# Edits to a minibinder against a Clostridium SIR2 family deacylase

The target was a SIR2 family NAD-dependent protein deacylase from Clostridium.

Target sequence: MYTYDIKNTIINAKNPVAFTGYKISELSGFPRLQEELNNYTLKDILTVDFFYTNTIIFYKTFIKLLNSPPVFPNYVHNILSKLNFTIITENFDSLHQKAGSSNVIELNNNLKYLSCTQCNYVIESNLVLSNITTDEELLCSVTCPNCKTILKPKLVLLGDNINKFHIALNEIYKSDLFLIIGSNLDFWPANYLPIKAKYVNCPTIILKDDYSILKDIY

Starting binder sequence: MTEDELKQLSAEELQQILEELEEEMDEIEDDNSEAYNEVYDEHKEVFKILAEKLPDELEELIGNN

Co-folded model of the target and the binder:
Amino acid sequence: MYTYDIKNTIINAKNPVAFTGYKISELSGFPRLQEELNNYTLKDILTVDFFYTNTIIFYKTFIKLLNSPPVFPNYVHNILSKLNFTIITENFDSLHQKAGSSNVIELNNNLKYLSCTQCNYVIESNLVLSNITTDEELLCSVTCPNCKTILKPKLVLLGDNINKFHIALNEIYKSDLFLIIGSNLDFWPANYLPIKAKYVNCPTIILKDDYSILKDIY
Amino acid sequence: MTEDELKQLSAEELQQILEELEEEMDEIEDDNSEAYNEVYDEHKEVFKILAEKLPDELEELIGNN
Repeated sequence: MYTYDIKNTIINAKNPVAFTGYKISELSGFPRLQEELNNYTLKDILTVDFFYTNTIIFYKTFIKLLNSPPVFPNYVHNILSKLNFTIITENFDSLHQKAGSSNVIELNNNLKYLSCTQCNYVIESNLVLSNITTDEELLCSVTCPNCKTILKPKLVLLGDNINKFHIALNEIYKSDLFLIIGSNLDFWPANYLPIKAKYVNCPTIILKDDYSILKDIY
Repeated sequence: MTEDELKQLSAEELQQILEELEEEMDEIEDDNSEAYNEVYDEHKEVFKILAEKLPDELEELIGNN
């Protein structure tokens, strides 16, 4: 598909759906997955195994993500919002919502809440993770007041189930264009999405690293 | 269906099973339920087998953009 045909296809779609990968978050200045923190990469830290074996380091990293330098929507977020795309994203930076996208499926949820794995207790991350100065204060702040278990973020970690997966697949099924942006498609679930689109005969465009075609789209 | 039985199926048959599992997940309203999680886990396993059968097609879809 040639550059002109790609732009025309995007503009003319009536039920467009986009999948945005982590590179779109990095484009706005969000921390890279390969960034090293305390001798571990962010990718390694954001796993279920790391959460349970290195809980303090996990939460120190989580606090850094909550307090990241201001990140703003980039031109990809803004164009997808203006073209009224339904968004499926693996990102947890909330930038699609900040750009004004009205239908955003966050496969990995976001940073906003911690919850108990044993009961229905839920709390905003910012309420319990502000003003932490010691490891003892941190562990107290993330202890369930009912069950005394360690609270776990609602953020989906590697090893968790992606509960919104079926909703994302249904949006692809209903779409007349599936645009995949900013993912290498190396791992499940991202690498299944183009296969699903092909199976349901949905036209699919993949922009792994160069999204500049979107800058001139309208 | 066992892993050995799934490995004997064609790519097209595996894709049909994935579609059926997706419909089943869509019908289960409580996505925290054991019933939902069993279907979700089966879907993931069936896709792993499909991906092993389609390494060239997956590479073409991903690597050509």

All structures and binding effects described here were computed from predicted complexes and their interfaces, not measured.

## Leu18Phe/Lys44Ile/Phe47Leu/Leu50Asn

In the starting binder, Leu18 lay against target Tyr192, Lys44 against target Trp188, and Phe47 against both and target Asn191. Leu50 grazed target Ile195. For the mutant, predicted association was strongly disfavored, and the start remained the working design. No reliable complex emerged, perhaps because resizing neighboring hydrophobic side chains and making another polar spoiled their fit.

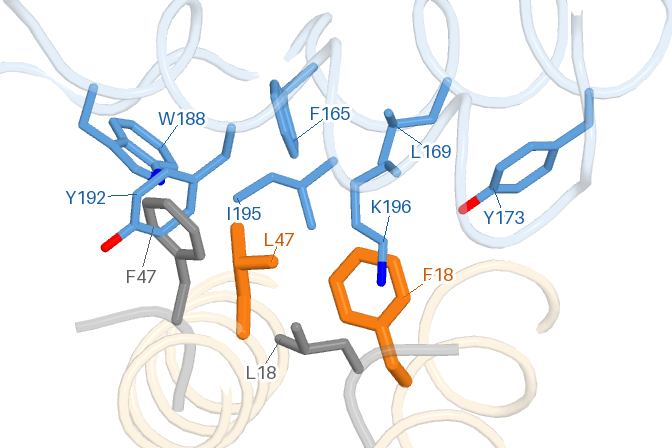
Binder edits Phe47Leu and Leu18Phe near target Trp188, Tyr192 and Ile195, with old side chains gray, new ones orange and target residues blue. Here and below, any dashes link polar atoms that lie close in one sampled model; the text counts only contacts that most of the models share.

## Phe47Tyr/Leu58Phe/Leu61Ile/Ile62Thr

Binder Phe47 contacted target Trp188, Asn191 and Tyr192. Leu58 met target Ile195, Leu61 skimmed target Ile195 and Ile206, and Ile62 contacted target Leu185 and Lys208. Following these edits, the binder was predicted to bind more tightly and became the working design.

In a shifted pose, Tyr47 hydrogen-bonded to target Asn191, and Phe58 covered target Pro194, Ile195 and Lys198. Ile61 formed a backbone hydrogen bond with target Ile206, which Thr62 only brushed. The added hydroxyl and broader ring at 58 plausibly helped, though neither was tested alone.

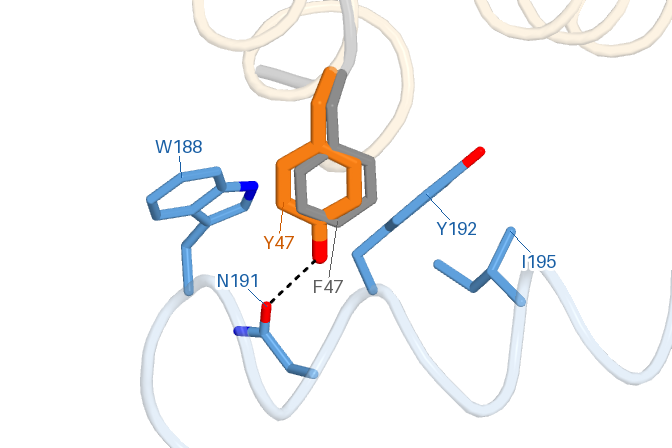
Binder edit Phe47Tyr with target Trp188, Asn191, Tyr192 and Ile195.

## Glu22Asp/Glu23Gln/Tyr47Phe

Binder Glu22 touched target Leu169, hydrogen-bonded to target Tyr192 and formed a salt bridge with target Lys196. Glu23 had no stable partner, and Tyr47 hydrogen-bonded to target Asn191. In this mutant, modelled recognition was poorer than in the working design. Asp22 preserved the glutamate's interactions, whereas Phe47 kept the ring packing without the hydrogen bond, suggesting that the hydroxyl mattered.

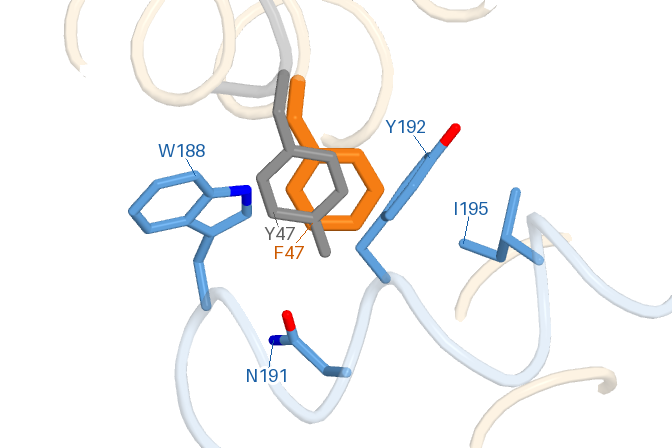
Binder edit Tyr47Phe with target Trp188, Asn191, Tyr192 and Ile195.

## Gln16Met/Asp31Leu/Glu59Ala/Glu60Gln

Binder Gln16 hydrogen-bonded to target Tyr199, Asp31 rested on target Asn163, and both glutamates grazed target Ile206. After these edits, the binder was expected to bind about as before, and the working design was retained. Leu31 additionally reached target His166, while the Tyr199 hydrogen bond and the salt bridge from binder Glu19 to target Lys196 disappeared. Added packing may have offset lost polar contacts.

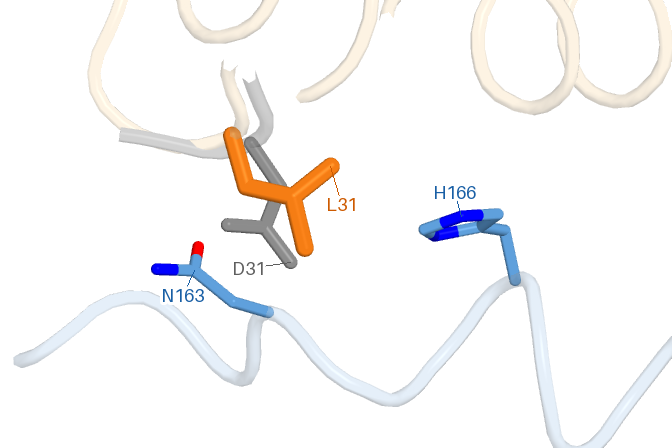
Binder edit Asp31Leu with target Asn163 and His166.

## Glu19Lys/Lys44Asp/Glu59Met/Asn65Ser

Binder Glu19 paired with target Lys196 and leaned on target Tyr199. Lys44 lay on target Trp188, Glu59 brushed target Ile206, and Asn65 had no lasting contact. The computed effect on binding was strongly unfavorable, and the mutant was discarded. It could not be placed confidently. Lys19 may have repelled target Lys196, and Asp44 would have brought a carboxylate near an aromatic face.

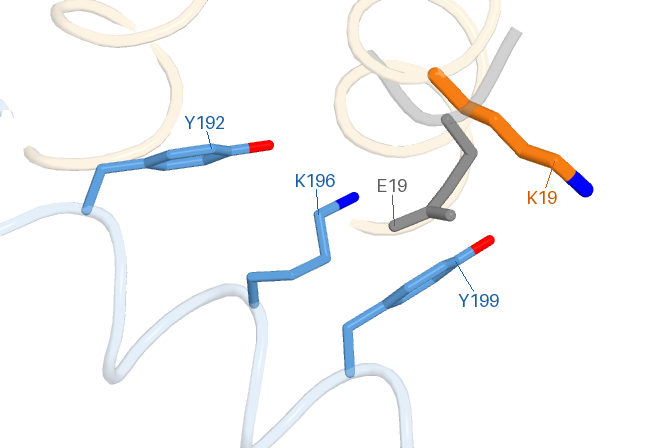
Binder edit Glu19Lys with target Tyr192, Lys196 and Tyr199.

## Glu19Ile/Glu22Arg/Asp26Thr/Asn65Asp

Binder Glu19 and Glu22 both formed salt bridges with target Lys196, Asp26 hydrogen-bonded to target Asn170, and Asn65 was unengaged. For this mutant, predicted association was strongly disfavored relative to the working design. No dependable binding mode was found. Removing both acidic partners of target Lys196 while placing a bulky cation beside it was a likely cause.

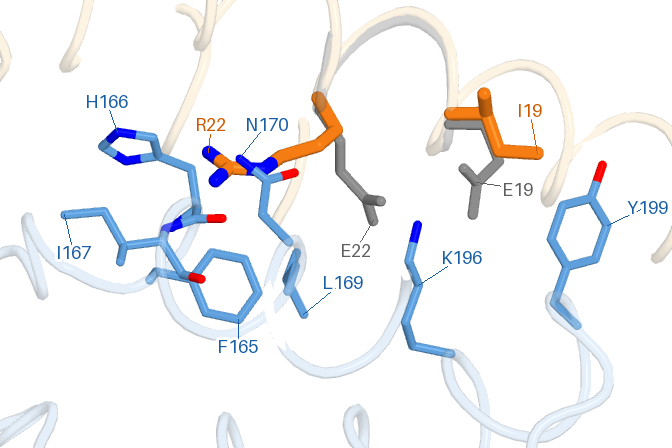
Binder edits Glu22Arg and Glu19Ile, superimposed on the earlier design's pose, with target Leu169, Asn170, Lys196 and Tyr199.

## Glu19Gln/Asp26Thr/Ile28Leu

Binder Glu19 contacted target Lys196 and Tyr199, Asp26 hydrogen-bonded to target Asn170, and Ile28 made no consistent contact. Following these edits, tighter binding was predicted, and the mutant became the working design. Gln19 replaced the salt bridge with a hydrogen bond and stayed against target Tyr199, while Thr26 merely grazed target His166. A charge at 19 appeared dispensable, but the contacts did not explain the gain.

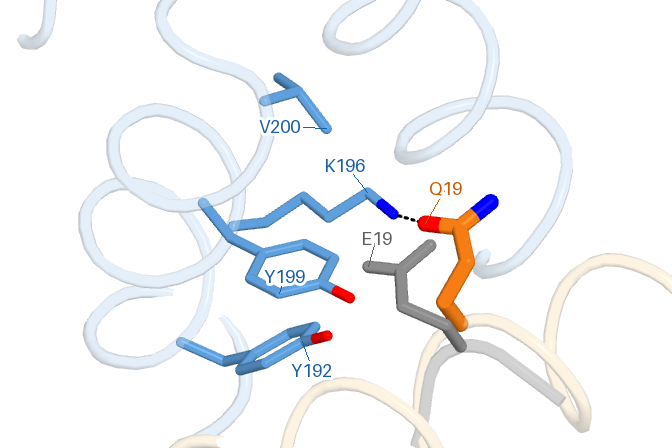
Binder edit Glu19Gln with target Lys196 and Tyr199.

## Gln15Met/Leu18Tyr/Glu57Asp

Binder Gln15 rested on target Tyr199, Leu18 rested on target Tyr192, and Glu57 paired with target Lys198. In this mutant, modelled recognition was far poorer than in the working design. Its placement was uncertain. As in the mutant containing Phe18, an aromatic ring may have fitted badly in the leucine's space.

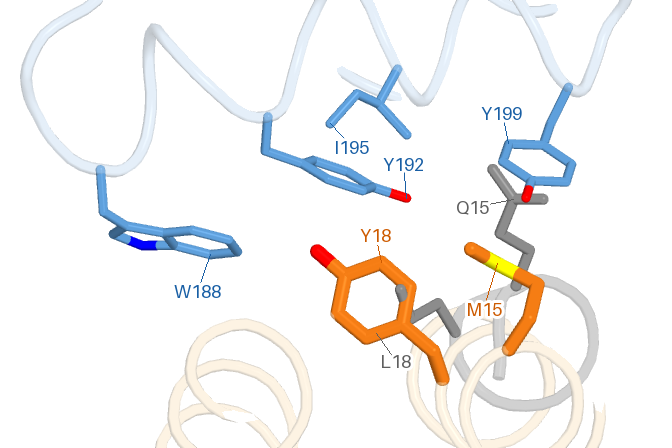
Binder edits Gln15Met and Leu18Tyr with target Tyr192, Ile195 and Tyr199.

## Gln15Glu/Glu60Ile/Ile61Arg

Binder Gln15 touched target Tyr199, Glu60 formed a salt bridge with target Lys208, and Ile61 skimmed target Thr204 through Ile206. After these edits, the binder was expected to bind much more loosely and was set aside. Glu15 kept its packing, but the salt bridge was lost, as was binder Gln16's hydrogen bond to target Tyr199. Removing an acid and adding arginine near target Lys208 probably worsened the charge match.

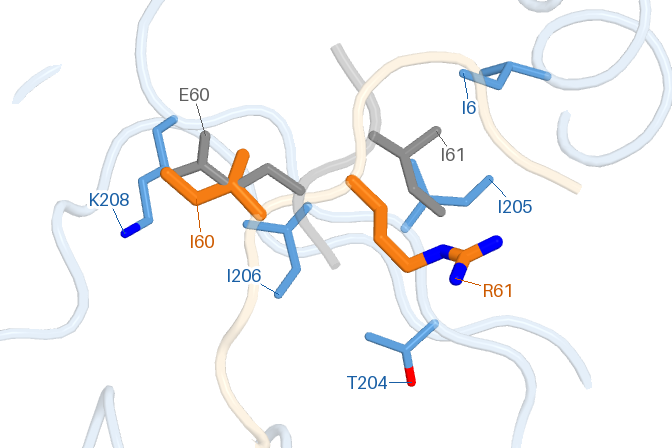
Binder edits Ile61Arg and Glu60Ile with target Ile205, Ile206 and Lys208.

## Leu18Ser/Asp41Lys/Lys44Phe

Binder Leu18 lay against target Tyr192, Asp41 brushed target Asn161, and Lys44 contacted target Trp188. The computed effect was strongly unfavorable relative to the working design. Ser18 hydrogen-bonded to target Tyr192, Phe44 remained on target Trp188, and Lys41 had no stable partner. A small polar residue at 18 probably could not replace leucine's hydrophobic packing.

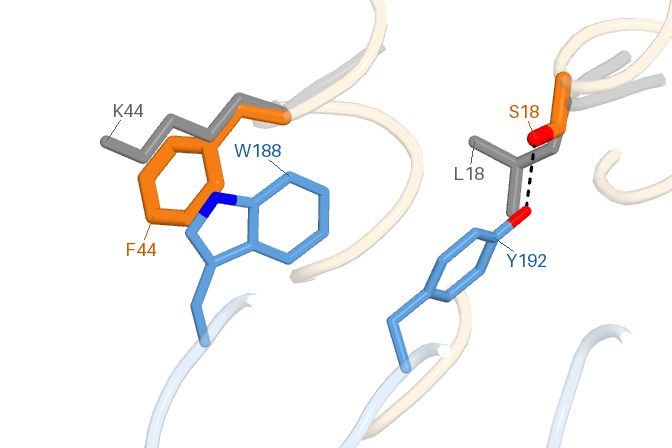
Binder edits Leu18Ser and Lys44Phe with target Trp188 and Tyr192.

## Leu18Val/Gln19Asp/Glu22Leu/Leu50Ile

Binder Leu18 and Glu22 both contacted target Tyr192, Gln19 and Glu22 engaged target Lys196, and Leu50 grazed target Ile195. For this mutant, predicted association was strongly disfavored relative to the working design. No convincing complex formed. Leu22 could supply neither the acid's hydrogen bond nor its salt bridge, and the shorter Val18 may have compounded that loss.

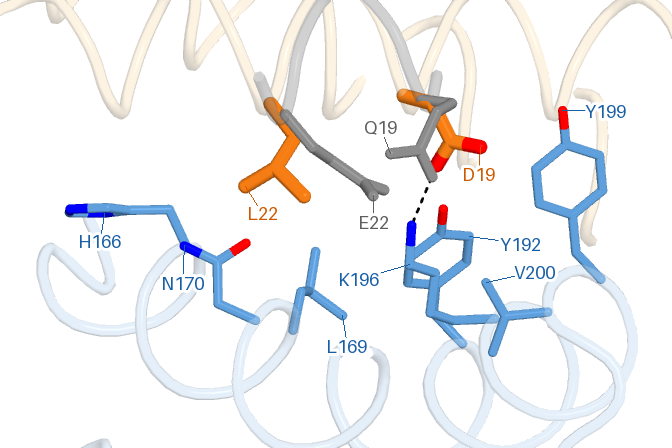
Binder edits Glu22Leu and Gln19Asp with target Leu169, Tyr192, Lys196 and Tyr199.

## Asp41Leu/Tyr47His/Glu57Ala/Asn64His

Binder Tyr47 lay on target Trp188 and Tyr192 and hydrogen-bonded to target Asn191, while Glu57 paired with target Lys198. Asp41 and Asn64 only brushed target Asn161 and Asp210, respectively. Following these edits, weaker binding was predicted, and the working design stood. His47 hydrogen-bonded to target Trp188 instead, and Ala57 gave up the salt bridge. Either change could have contributed.

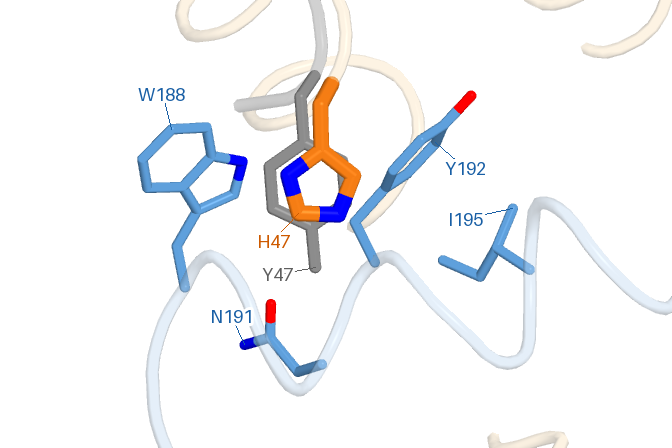
Binder edit Tyr47His with target Trp188, Asn191 and Tyr192.

## Gln19Leu/Glu22Asp/Asp41Asn/Asn64Lys

Binder Gln19 contacted target Lys196 and Tyr199, and Glu22 engaged target Leu169, Tyr192 and Lys196. Asp41 and Asn64 made only glancing contacts. In this mutant, modelled recognition was better, and it became the working design.

The pose shifted, with Leu19 against target Tyr199 and Asp22 retaining the acid's hydrogen bond and salt bridge. Lys64 paired with target Asp186 and hydrogen-bonded to the backbone of target Asn184, despite the nearby positive charge of target Lys208. This new loop attachment plausibly helped, although its contribution was not isolated.

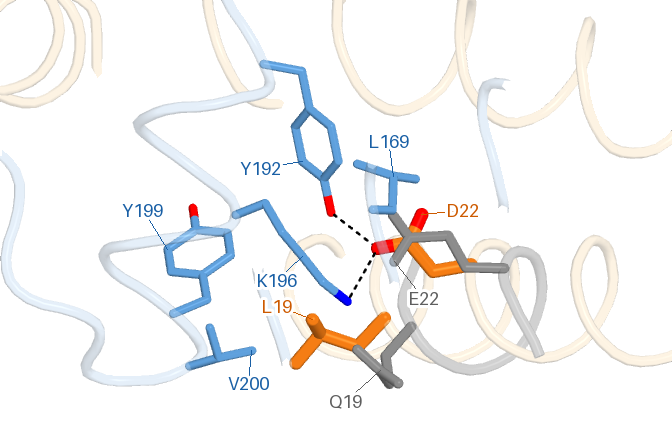
Binder edits Glu22Asp and Gln19Leu with target Leu169, Tyr192, Lys196 and Tyr199.

## Leu19Glu/Glu29Pro/Asn32Asp/Lys64Arg

Binder Leu19 touched target Tyr199, the Glu29 backbone hydrogen-bonded to target His166, Asn32 was unengaged, and Lys64 held target Asn184 and Asp186. After these edits, much looser binding was expected, and the mutant was dropped. Glu19 regained the salt bridge to target Lys196, but Pro29 lost contact and Arg64 kept only target Asp186. Proline, lacking a backbone amide hydrogen, may have distorted the binder's second helix.

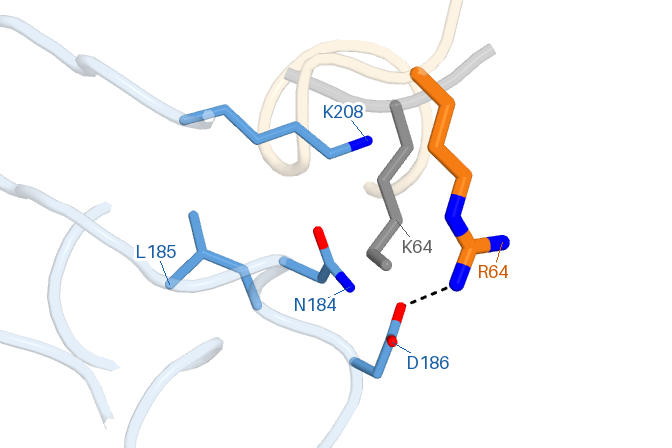
Binder edit Lys64Arg with target Asn184, Asp186 and Lys208.

## Gln15Lys/Asp31Ser/Lys44Gly

Binder Gln15 rested on target Tyr199, Asp31 contacted target His166 and the backbone of target Lys164, and Lys44 lay on target Trp188. The computed effect on binding was favorable, and the edits were carried forward. Lys15 kept its packing, while Ser31 and Gly44 largely withdrew. Elsewhere, binder Tyr36 gained packing and a hydrogen bond with target Asn163. The edited residues' contacts did not explain the gain, which may have been indirect.

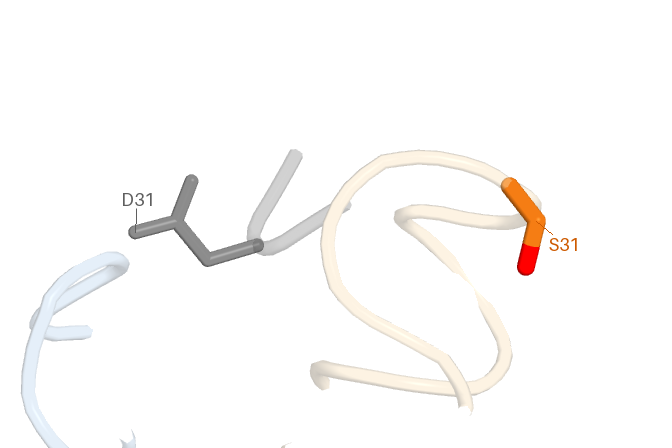
Binder edit Asp31Ser, with the old binder superimposed on the new pose and no target residue close enough to draw.

## His43Tyr/Tyr47His/Phe58Tyr

Binder His43 sat among target Phe165, Trp188 and Tyr192, hydrogen-bonding to the tryptophan. Tyr47 bonded to both the side chain and backbone of target Asn191, and Phe58 met target Ile195. For this mutant, predicted association was strongly disfavored relative to the working design. His47 lost the backbone bond, and Tyr58 kept its packing. Tyr43 hydrogen-bonded to target Tyr192 while binder Asp22 ceased to, suggesting that the larger ring disturbed the acid's anchoring.

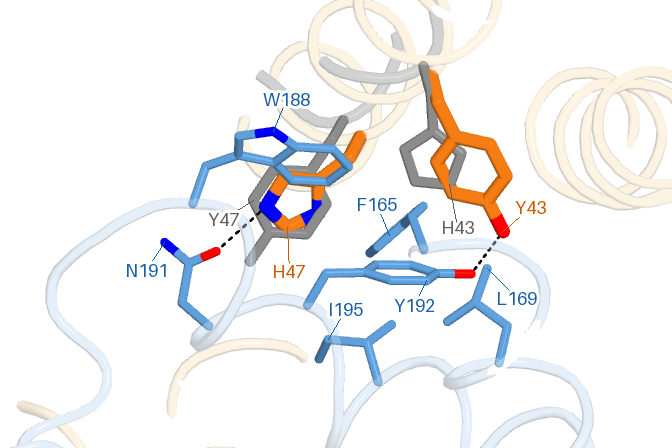
Binder edits Tyr47His and His43Tyr with target Phe165, Trp188, Asn191 and Tyr192.

## The final design and what the predictions favored

The best design arose from Gln15Lys/Asp31Ser/Lys44Gly, added to the edits already retained, and was predicted to bind far better than the start, with a confidently modelled interface.

Final binder sequence: MTEDELKQLSAEELKQILLELDEEMTELEDSNSEAYNEVYNEHGEVYKILAEKLPDEFEEITGKN

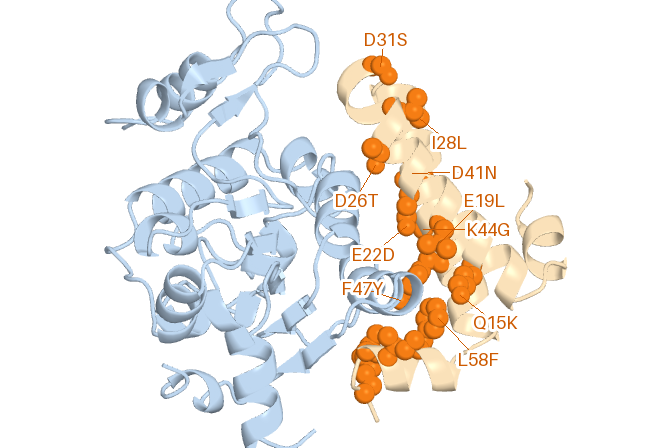
The final complex, with the target pale blue, the binder pale orange and side chains differing from the start as orange spheres.

The predictions favored binder rings against target Phe165, Trp188 and Tyr192, supplied by Tyr40, His43 and Tyr47, the last also hydrogen-bonding to target Asn191. They favored an acid at binder position 22 for target Tyr192 and Lys196, leucine at 18, and hydrophobic residues at 58 and 61 over target Ile195. Binder positions 15 and 19 packed against target Tyr199 without needing an acid, and Lys64 complemented target Asp186. Binder Tyr36 and Asn37 added hydrogen bonds around target Asn161 to His166, although these two and Tyr40 were never varied.

The predictions disfavored mutants that replaced binder Leu18, removed the acid at 22, exchanged Tyr47, enlarged His43, put proline at 29, or placed positive charge at 19, 22 or 61. Because every mutant combined several edits, these positional preferences remained inferences.